The target was an HTH hxlR-type domain-containing protein.

Target sequence: MGKSNFKSEPGIERQLALQDALDILRGKWKILILRSLYLYGTMRFKDLLEASKNITPKVLSNELQQLELNLLITRTVNNTKPITVSYELTNHAIETLPVIKALIEFGLKHRKKIKDN

Starting antibody Fv, numbered sequentially along each chain: VH: QVQLQQSGPRLVRPSQTLSLTCAISGDSLNRKRVAWSWIRQSPSRGLEWLGRTYYFLDFSNDYAVSVKSRITVNPDTSRNQFTLQLNSVTPEDTALYYCAREALHSTSTDNLVIDYWGQGTLVTVSS VL: QSALTQPASVSGSPGQSITISCTGTSSDVDKNFLVNWYQQHPDKAPKVLLYENSKRASGVSSRFSGSKSGNTASLTISGLQAEDQADYHCSSNSDDGGVVFGGGTKLTVL

A model of the two together, with the target as the first chain:
């Protein structure tokens, strides 16, 4: 039975996995939002709007919806006046932290390379 | 209350390694949103940031270009302390050395603020 | 050779206002030129006064204020008092992710 039972070849499985990761994390904001939630814990929509400089409320709402649909964040409606909505990382989102760290490390190397030229 | 207590030799000979330790109380070396750094001060160069260690999945380090080839900052979570090692010292490394905590004070920027300082250790590099 | 330039000294009389400048030479890699200000009395470690150009640290008097225009940050001390006599340092992020300090400014209260 093994891996050939109605499943893609091993090389194709890795391609699909890479595509899934890109689809989930792709875009200007998702990784930045995940990093903010790691650093600060639970954040309200307003806090994320301030932390994600130059994002519009509509774009932030869409990004948060996609992250929630992909099980990377949990949305909680708070019993406050006025009512506020909070977001926090799921356990599944912990798996994204090594990716975020690698992107930061590469970005620092790239910025240095561009500046030295 | 966060306190940083420094220890280490105050006299080091040229070409040797300068080694200092900073013990942390009232906080944890692996706390999110903070970094732990070494800064030195001399009359000729003023305050000079040397490097930091910080925890994100594991410890990472950033070093000032001026000392990057000679510096190591080592975290020790079991003792809740971090060390400075500066190799191949010369008299130009004579300075008052501080350990410090850098912390994020705002969610809107990545601006680290040096909000706690050790007592300072004057290290003289001389024959 | 600091990337941040401060005047070496300034002076003022009690009750006056003084301003200390901090000018960066380059921050193209860090578009958000953000300055922290530190006060250092003789034989003491520095302590933070302001962060992010203008935000006061806990316990800091409203006599201390800050602003920024372009690559120049300013610390203003109003109602100058004898205990304000100290060294003042600005800092900002460096291009390589570290910290740079200005050369420091000695404030003398006459």
């Amino acid at each position: 039975m093994g891996k050939s039972n109605f499943k893609s070849e091993p090389g194709i499985e890795r391609q699909l996995a890479l595509q899934d990761a890109l689809d989930i994390l792709r875009g200007k904001w998702k990784i930045l939002i995940l990093r903010s939630l790691y650093l600060y814990g639970t954040m309200r929509f307003k806090d994320l709007l301030e932390a994600s400089k130059n994002i519009t409320p509509k774009v932030l709402s869409n990004e948060l919806q996609q992250l929630e649909l992909n099980l990377l964040i949990t949305r909680t409606v708070n019993n406050t006046k006025p009512i506020t909505v909070s977001y926090e990382l799921t356990n599944h989102a912990i798996e994204t932290l090594p990716v975020i760290k690698a992107l930061i490390e590469f970005g620092l190397k790239h910025r240095k390379k561009i500046k030295d030229n | 209350q966060v306190q940083l207590q420094q220890s280490g030799p105050r006299l080091v000979r040229p070409s040797q390694t300068l080694s200092l330790t900073c013990a942390i109380s009232g906080d944890s070396l692996n706390r999110k949103r903070v970094a732990w750094s070494w800064i030195r001060q001399s009359p000729s160069r003023g305050l000079e940031w040397l490097g930091r260690t910080y925890y994100f999945l594991d410890f990472s380090n950033d070093y000032a270009v001026s000392v990057k080839s000679r510096i190591t900052v080592n975290p020790d979570t079991s003792r809740n302390q971090f060390t400075l090692q500066l190799n191949s010292v010369t008299p130009e490394d004579t300075a008052l050395y501080y350990c410090a905590r850098e912390a994020l004070h705002s969610t809107s920027t990545d601006n680290l603020v040096i909000d706690y300082w050790g007592q300072g250790t004057l290290v003289t590099v001389s024959s | 050779q600091s990337a941040l330039t401060q005047p070496a000294s300034v002076s003022g009389s009690p009750g006056q206002s003084i301003t200390i400048s901090c000018t960066g030479t380059s921050s193209d890699v860090d578009k958000n030129f953000l300055v922290n200000w530190y006060q250092q009395h003789p034989d003491k470690a520095p302590k933070v006064l302001l962060y992010e150009n203008s935000k006061r640290a806990s316990g800091v008097s409203s006599r201390f204020s800050g602003s920024k225009s372009g690559n120049t940050a300013s610390l203003t001390i109003s109602g100058l008092q004898a205990e304000d006599q100290a060294d003042y340092h600005c800092s900002s992020n460096s291009d390589d992710g570290g910290v740079v300090f200005g050369g420091g400014t000695k404030l003398t209260v006459l």

All structures and binding outcomes here were computed, not measured.

In the first design, the heavy-chain T107D swap severely compromised predicted affinity. The threonine, in CDR-H3, had rested against target Y40, whereas the aspartate variant could not be placed reliably on the target. A charged carboxylate was probably a poor substitute for threonine's methyl group beside that ring. The starting Fv remained the incumbent.

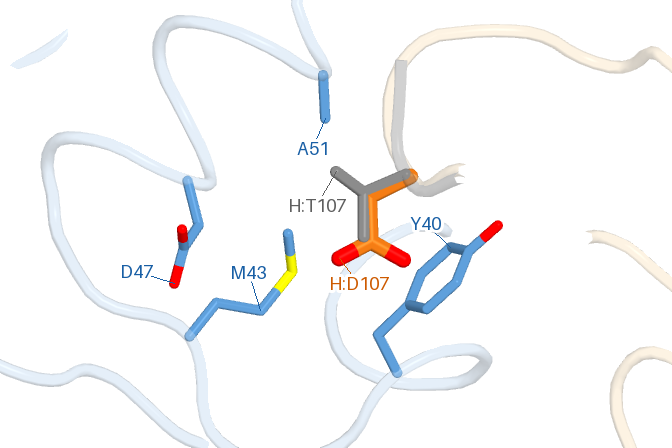
Heavy-chain T107D is overlaid on the earlier pose near target Y40, M43, D47 and A51, with the old side chain gray, the new one orange and target residues blue. These views use one predicted model apiece and draw its polar contacts as dashes; the discussion ignores those that don't recur across predictions.

Given heavy-chain S106L, the design was expected to fall far short of the incumbent in binding. This CDR-H3 serine had hydrogen-bonded to target Y40 through its backbone. Leucine could in principle have done the same, yet no dependable pose emerged, so its bulk may have disturbed the loop.

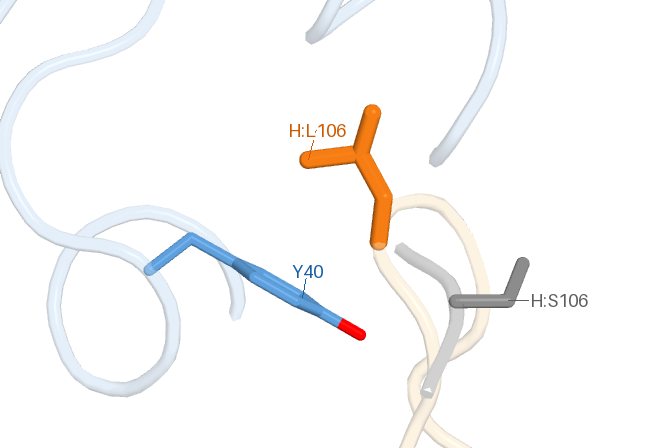
Heavy-chain S106L is shown with target Y40.

With light-chain D95F, the Fv ended up with better predicted binding and became the incumbent. The CDR-L3 aspartate had formed a salt bridge with target K115. Phenylalanine instead lay against target R111, I114 and K115 and made a backbone hydrogen bond to R111, while light-chain D96 came into contact with target K112. Arginine and lysine have long hydrocarbon stems, and covering them apparently outweighed the lost charge pair.

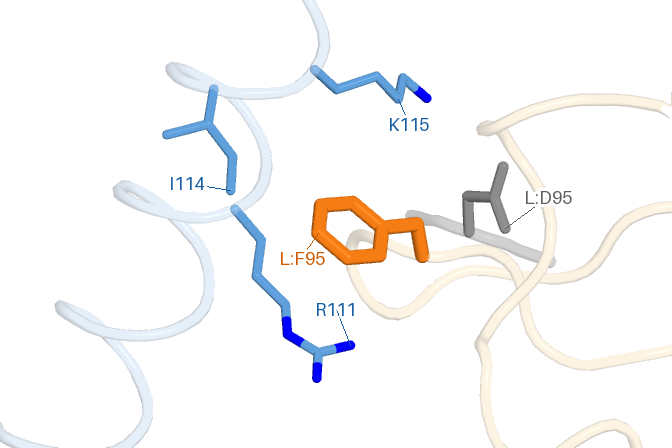
Light-chain D95F is shown with target R111, I114 and K115.

Relative to the incumbent, heavy-chain R33Y made the modelled interaction far weaker. The CDR-H1 arginine had hydrogen-bonded to the backbone of target L39 and leaned on L39 and Y40. Tyrosine gave no trustworthy complex, perhaps because a rigid ring could not follow the same path.

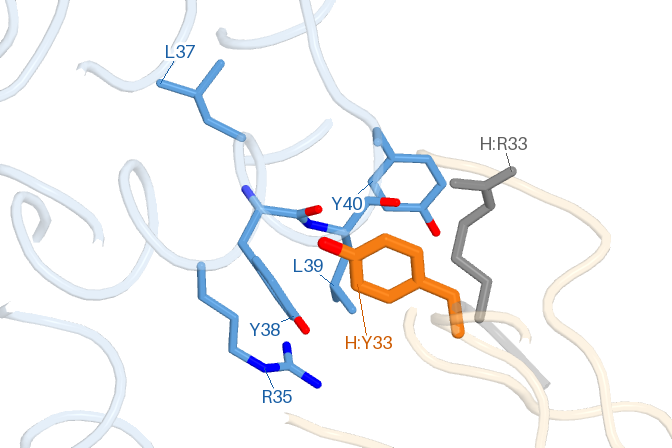
Heavy-chain R33Y is overlaid on the earlier pose near target R35, Y38, L39 and Y40.

The light-chain F95S design was one to drop, with much poorer predicted binding. Serine hydrogen-bonded to target K115 but gave up the ring's packing and the backbone bond to R111, and light-chain D96 lost touch with target K112. With both aspartate and serine trailing phenylalanine, this site seemed to reward broad nonpolar contact.

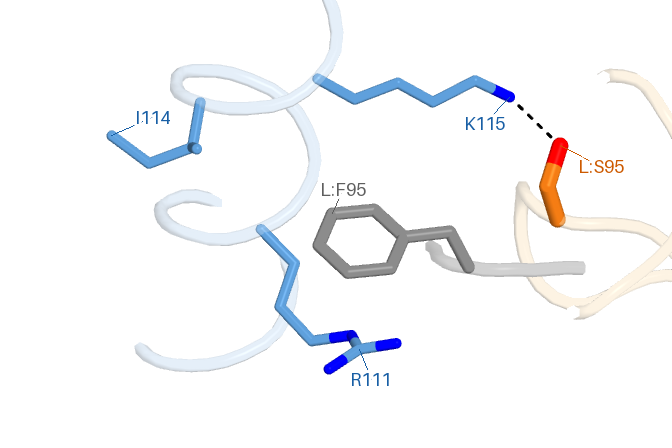
Light-chain F95S is shown with target R111, I114 and K115.

The heavy-chain R31A swap boosted predicted affinity and was carried forward. Neither residue at this CDR-H1 position contacted the target consistently. Elsewhere, heavy-chain F56 gained contact with target L97 and lost a backbone hydrogen bond to K101. Removing a positive charge near a basic surface might have helped, but the contacts did not explain the gain.

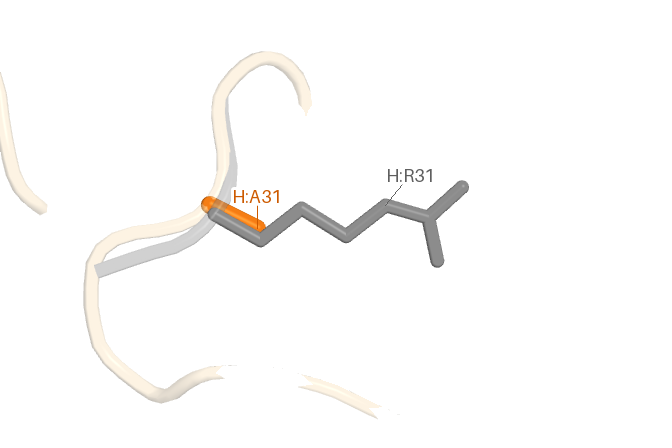
Heavy-chain R31A is shown with no target residue close enough to draw.

Given heavy-chain L57M and S108K together, the design was expected to bind far less well than the incumbent. In CDR-H2, methionine kept leucine's contacts with target L97 and P98 but lost K101. In CDR-H3, lysine settled against target E50, where serine had only grazed E50, A51 and K53. Neither swap could be blamed individually.

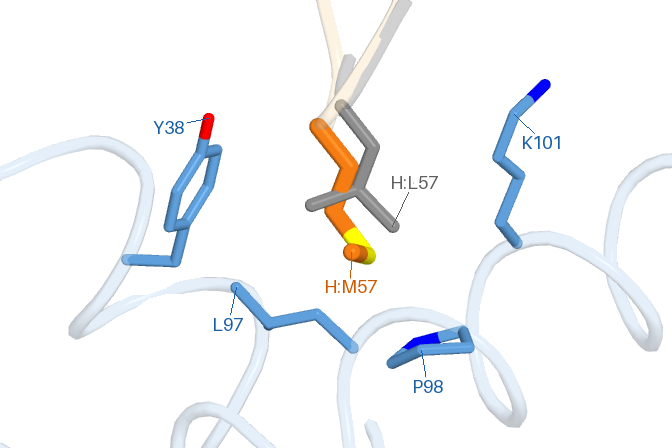
Heavy-chain L57M is shown with target Y38, L97, P98 and K101.

As for heavy-chain L57A, predicted binding ended up worse. Alanine also retained target L97 and P98 while losing K101, and light-chain F95 lost contact with target I114. Leucine's branched shape may have reached the stem of target K101 in a way that neither alanine nor methionine could.

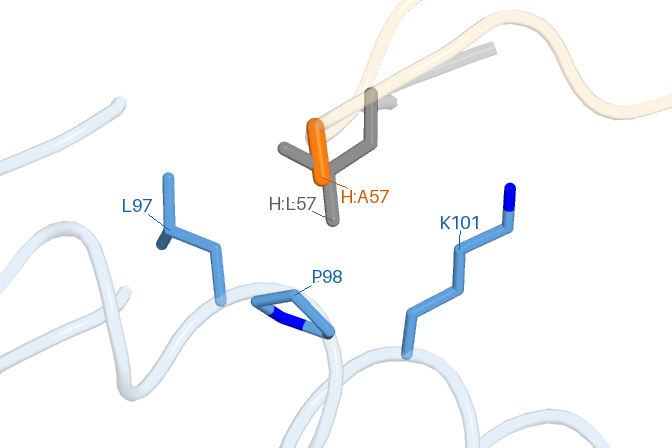
Heavy-chain L57A is shown with target L97, P98 and K101.

Compared with the incumbent, heavy-chain S60G weakened the computed interaction. The CDR-H2 serine had hydrogen-bonded to target K101, while glycine made no lasting contact, and light-chain F95 again lost target I114. The missing hydroxyl was a likely cause, possibly along with a looser loop.

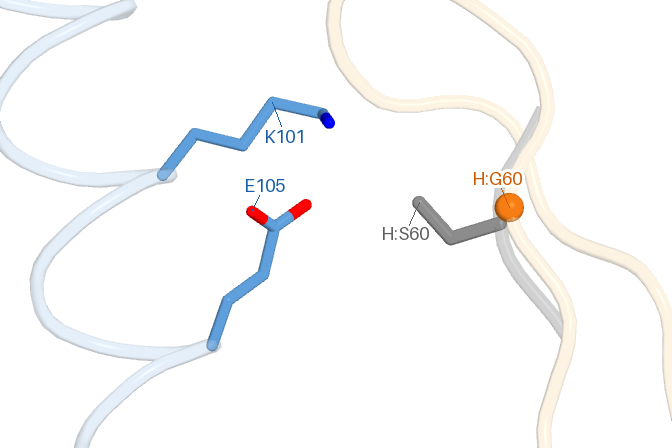
Heavy-chain S60G is shown with target K101 and E105.

The design pairing heavy-chain S60T with light-chain G97E was a keeper, predicted to bind better, and both swaps joined the incumbent. Threonine preserved the hydrogen bond to target K101. The CDR-L3 glutamate only brushed target K115, as glycine had brushed L108. Nearby, light-chain D96 gained a salt bridge to target K112, and light-chain F95 picked up target L108 and K112 while losing I114 and its backbone bond to R111. Light-chain D28 also lost a salt bridge to target K115. The reshuffled CDR-L3 contacts may have supplied the gain, but neither swap was tested alone.

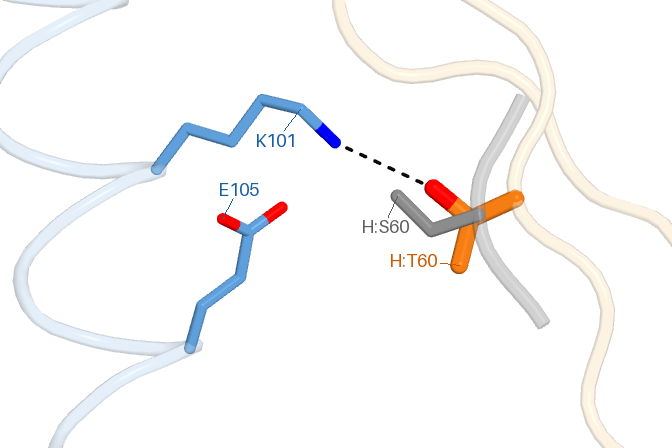
Heavy-chain S60T is shown with target K101 and E105.

The heavy-chain T60E swap reduced predicted affinity. Glutamate replaced the hydrogen bond to target K101 with packing and a salt bridge, but it also sat near target E105, and heavy-chain F56 lost contact with target I100. Repulsion between the acids plausibly outweighed the new attraction, a problem that a neutral hydroxyl avoided.

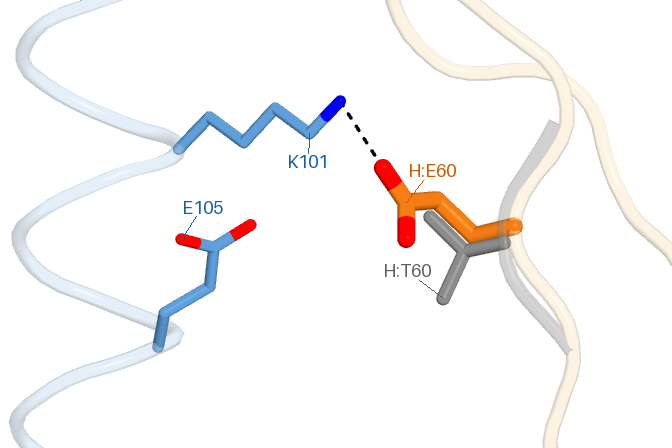
Heavy-chain T60E is shown with target K101 and E105.

With heavy-chain R33N, binding was expected to fall far below the incumbent's. Asparagine still hydrogen-bonded to the backbone of target L39 but no longer lay along L39 and Y40, and light-chain D96 lost its packing against target K115. The hydrogen bond alone seemed insufficient without arginine's long stem.

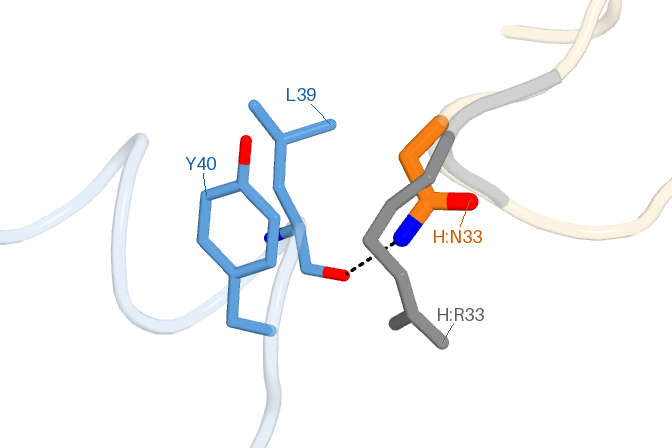
Heavy-chain R33N is shown with target L39 and Y40.

As for heavy-chain F56R, the Fv ended up a far worse predicted binder. The CDR-H2 phenylalanine had nestled among target Y38, L97, I100 and K101, and arginine yielded no convincing pose. A largely hydrophobic patch bordered by lysine was probably a poor home for a positive charge.

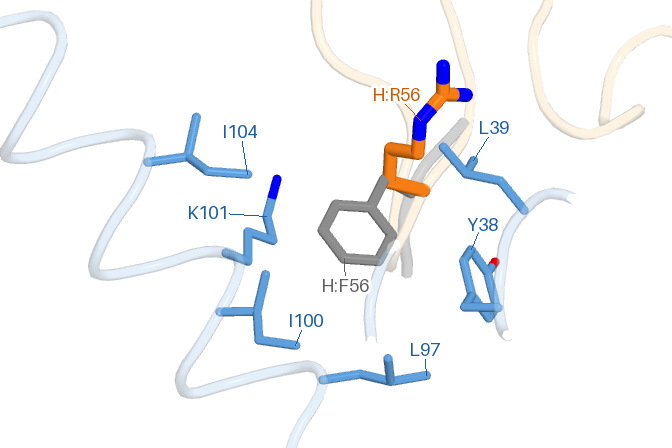
Heavy-chain F56R is overlaid on the earlier pose near target Y38, L97, I100 and K101.

Relative to the incumbent, light-chain D96Q made the predicted interaction much weaker. The aspartate had packed against target K112 and K115 and formed salt bridges with them, whereas glutamine met only L108. Neighbouring light-chain F95 also lost those lysines, suggesting that the negative charge helped position CDR-L3.

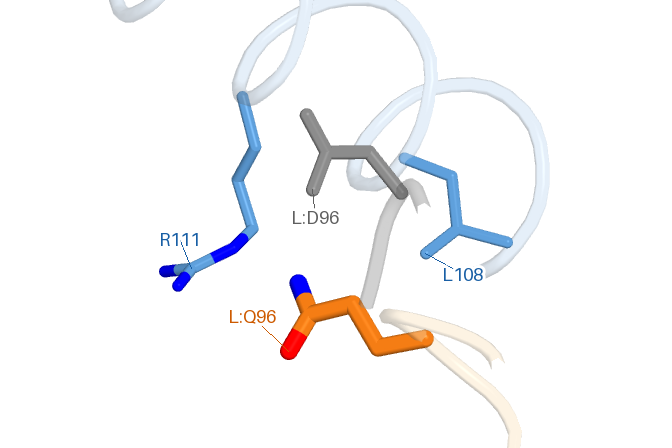
Light-chain D96Q is shown near target L108 and R111, with the old binder overlaid on the new pose.

The heavy-chain S108I design was set aside, with worse computed binding. Isoleucine only skimmed target E50 and A51, just as serine had, so the contacts offered no explanation.

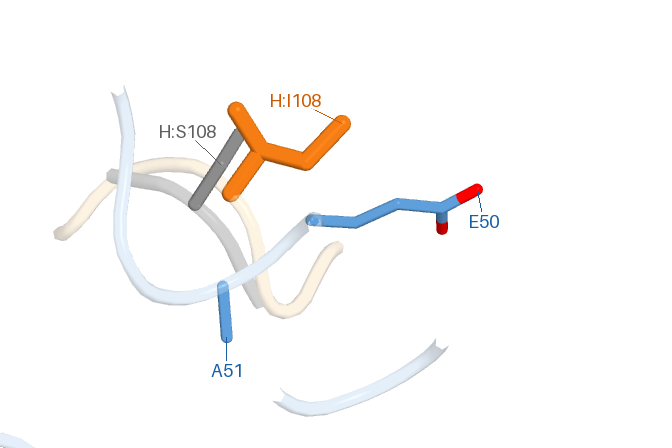
Heavy-chain S108I is shown with target E50 and A51.

The heavy-chain S106T swap left predicted affinity about the same, and the incumbent kept its serine. The backbone hydrogen bond to target Y40 survived, suggesting that a small polar residue fitted where leucine had not.

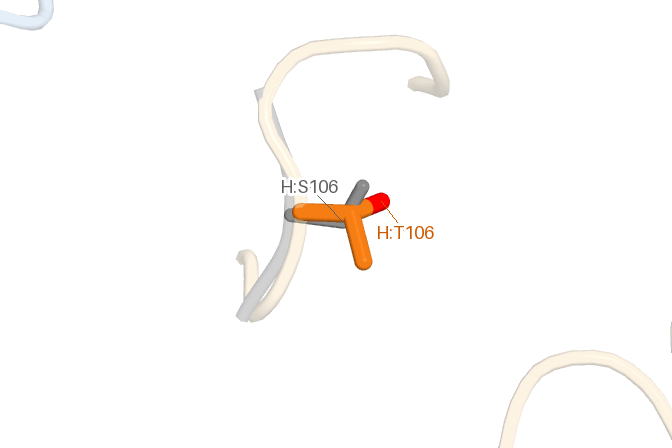
Heavy-chain S106T is shown with no target residue close enough to draw.

The best design overall carried heavy-chain R31A and S60T with light-chain D95F and G97E. Its interface was confidently modelled, and it was predicted to bind far better than the starting Fv.

Final sequence: VH: QVQLQQSGPRLVRPSQTLSLTCAISGDSLNAKRVAWSWIRQSPSRGLEWLGRTYYFLDFTNDYAVSVKSRITVNPDTSRNQFTLQLNSVTPEDTALYYCAREALHSTSTDNLVIDYWGQGTLVTVSS VL: QSALTQPASVSGSPGQSITISCTGTSSDVDKNFLVNWYQQHPDKAPKVLLYENSKRASGVSSRFSGSKSGNTASLTISGLQAEDQADYHCSSNSFDEGVVFGGGTKLTVL

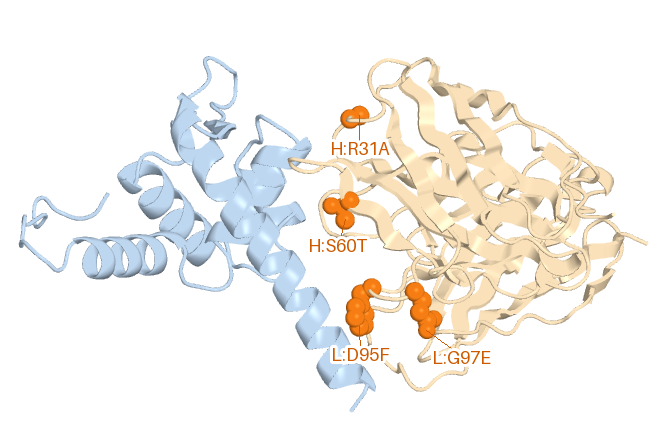
The whole final complex is shown with the target pale blue, the binder pale orange and the side chains that differ from the start as orange spheres.

Against the target's helical stretch from L108 to K115, the predictions favored an aromatic ring beside an acid: light-chain F95 to cover the side-chain stems and D96 to pair with the lysines. Around target Y38 and L97 to K101, they favored hydrophobic heavy-chain F56 and L57, plus a neutral hydroxyl at heavy-chain position 60. At target L39 and Y40, they favored the long heavy-chain R33, serine or threonine at heavy-chain 106, and heavy-chain T107. Heavy-chain K32, D58 and D110 also engaged target Y38, K101 and R35 respectively, but were never varied.

On the heavy chain, the predictions argued against arginine at 56, acids at 60 or 107, bulky hydrophobic residues at 106 or 108, tyrosine at 33, and trimming away the contacting atoms at 33, 57 or 60. On the light chain, they disfavored a small polar residue at 95 and loss of the negative charge at 96.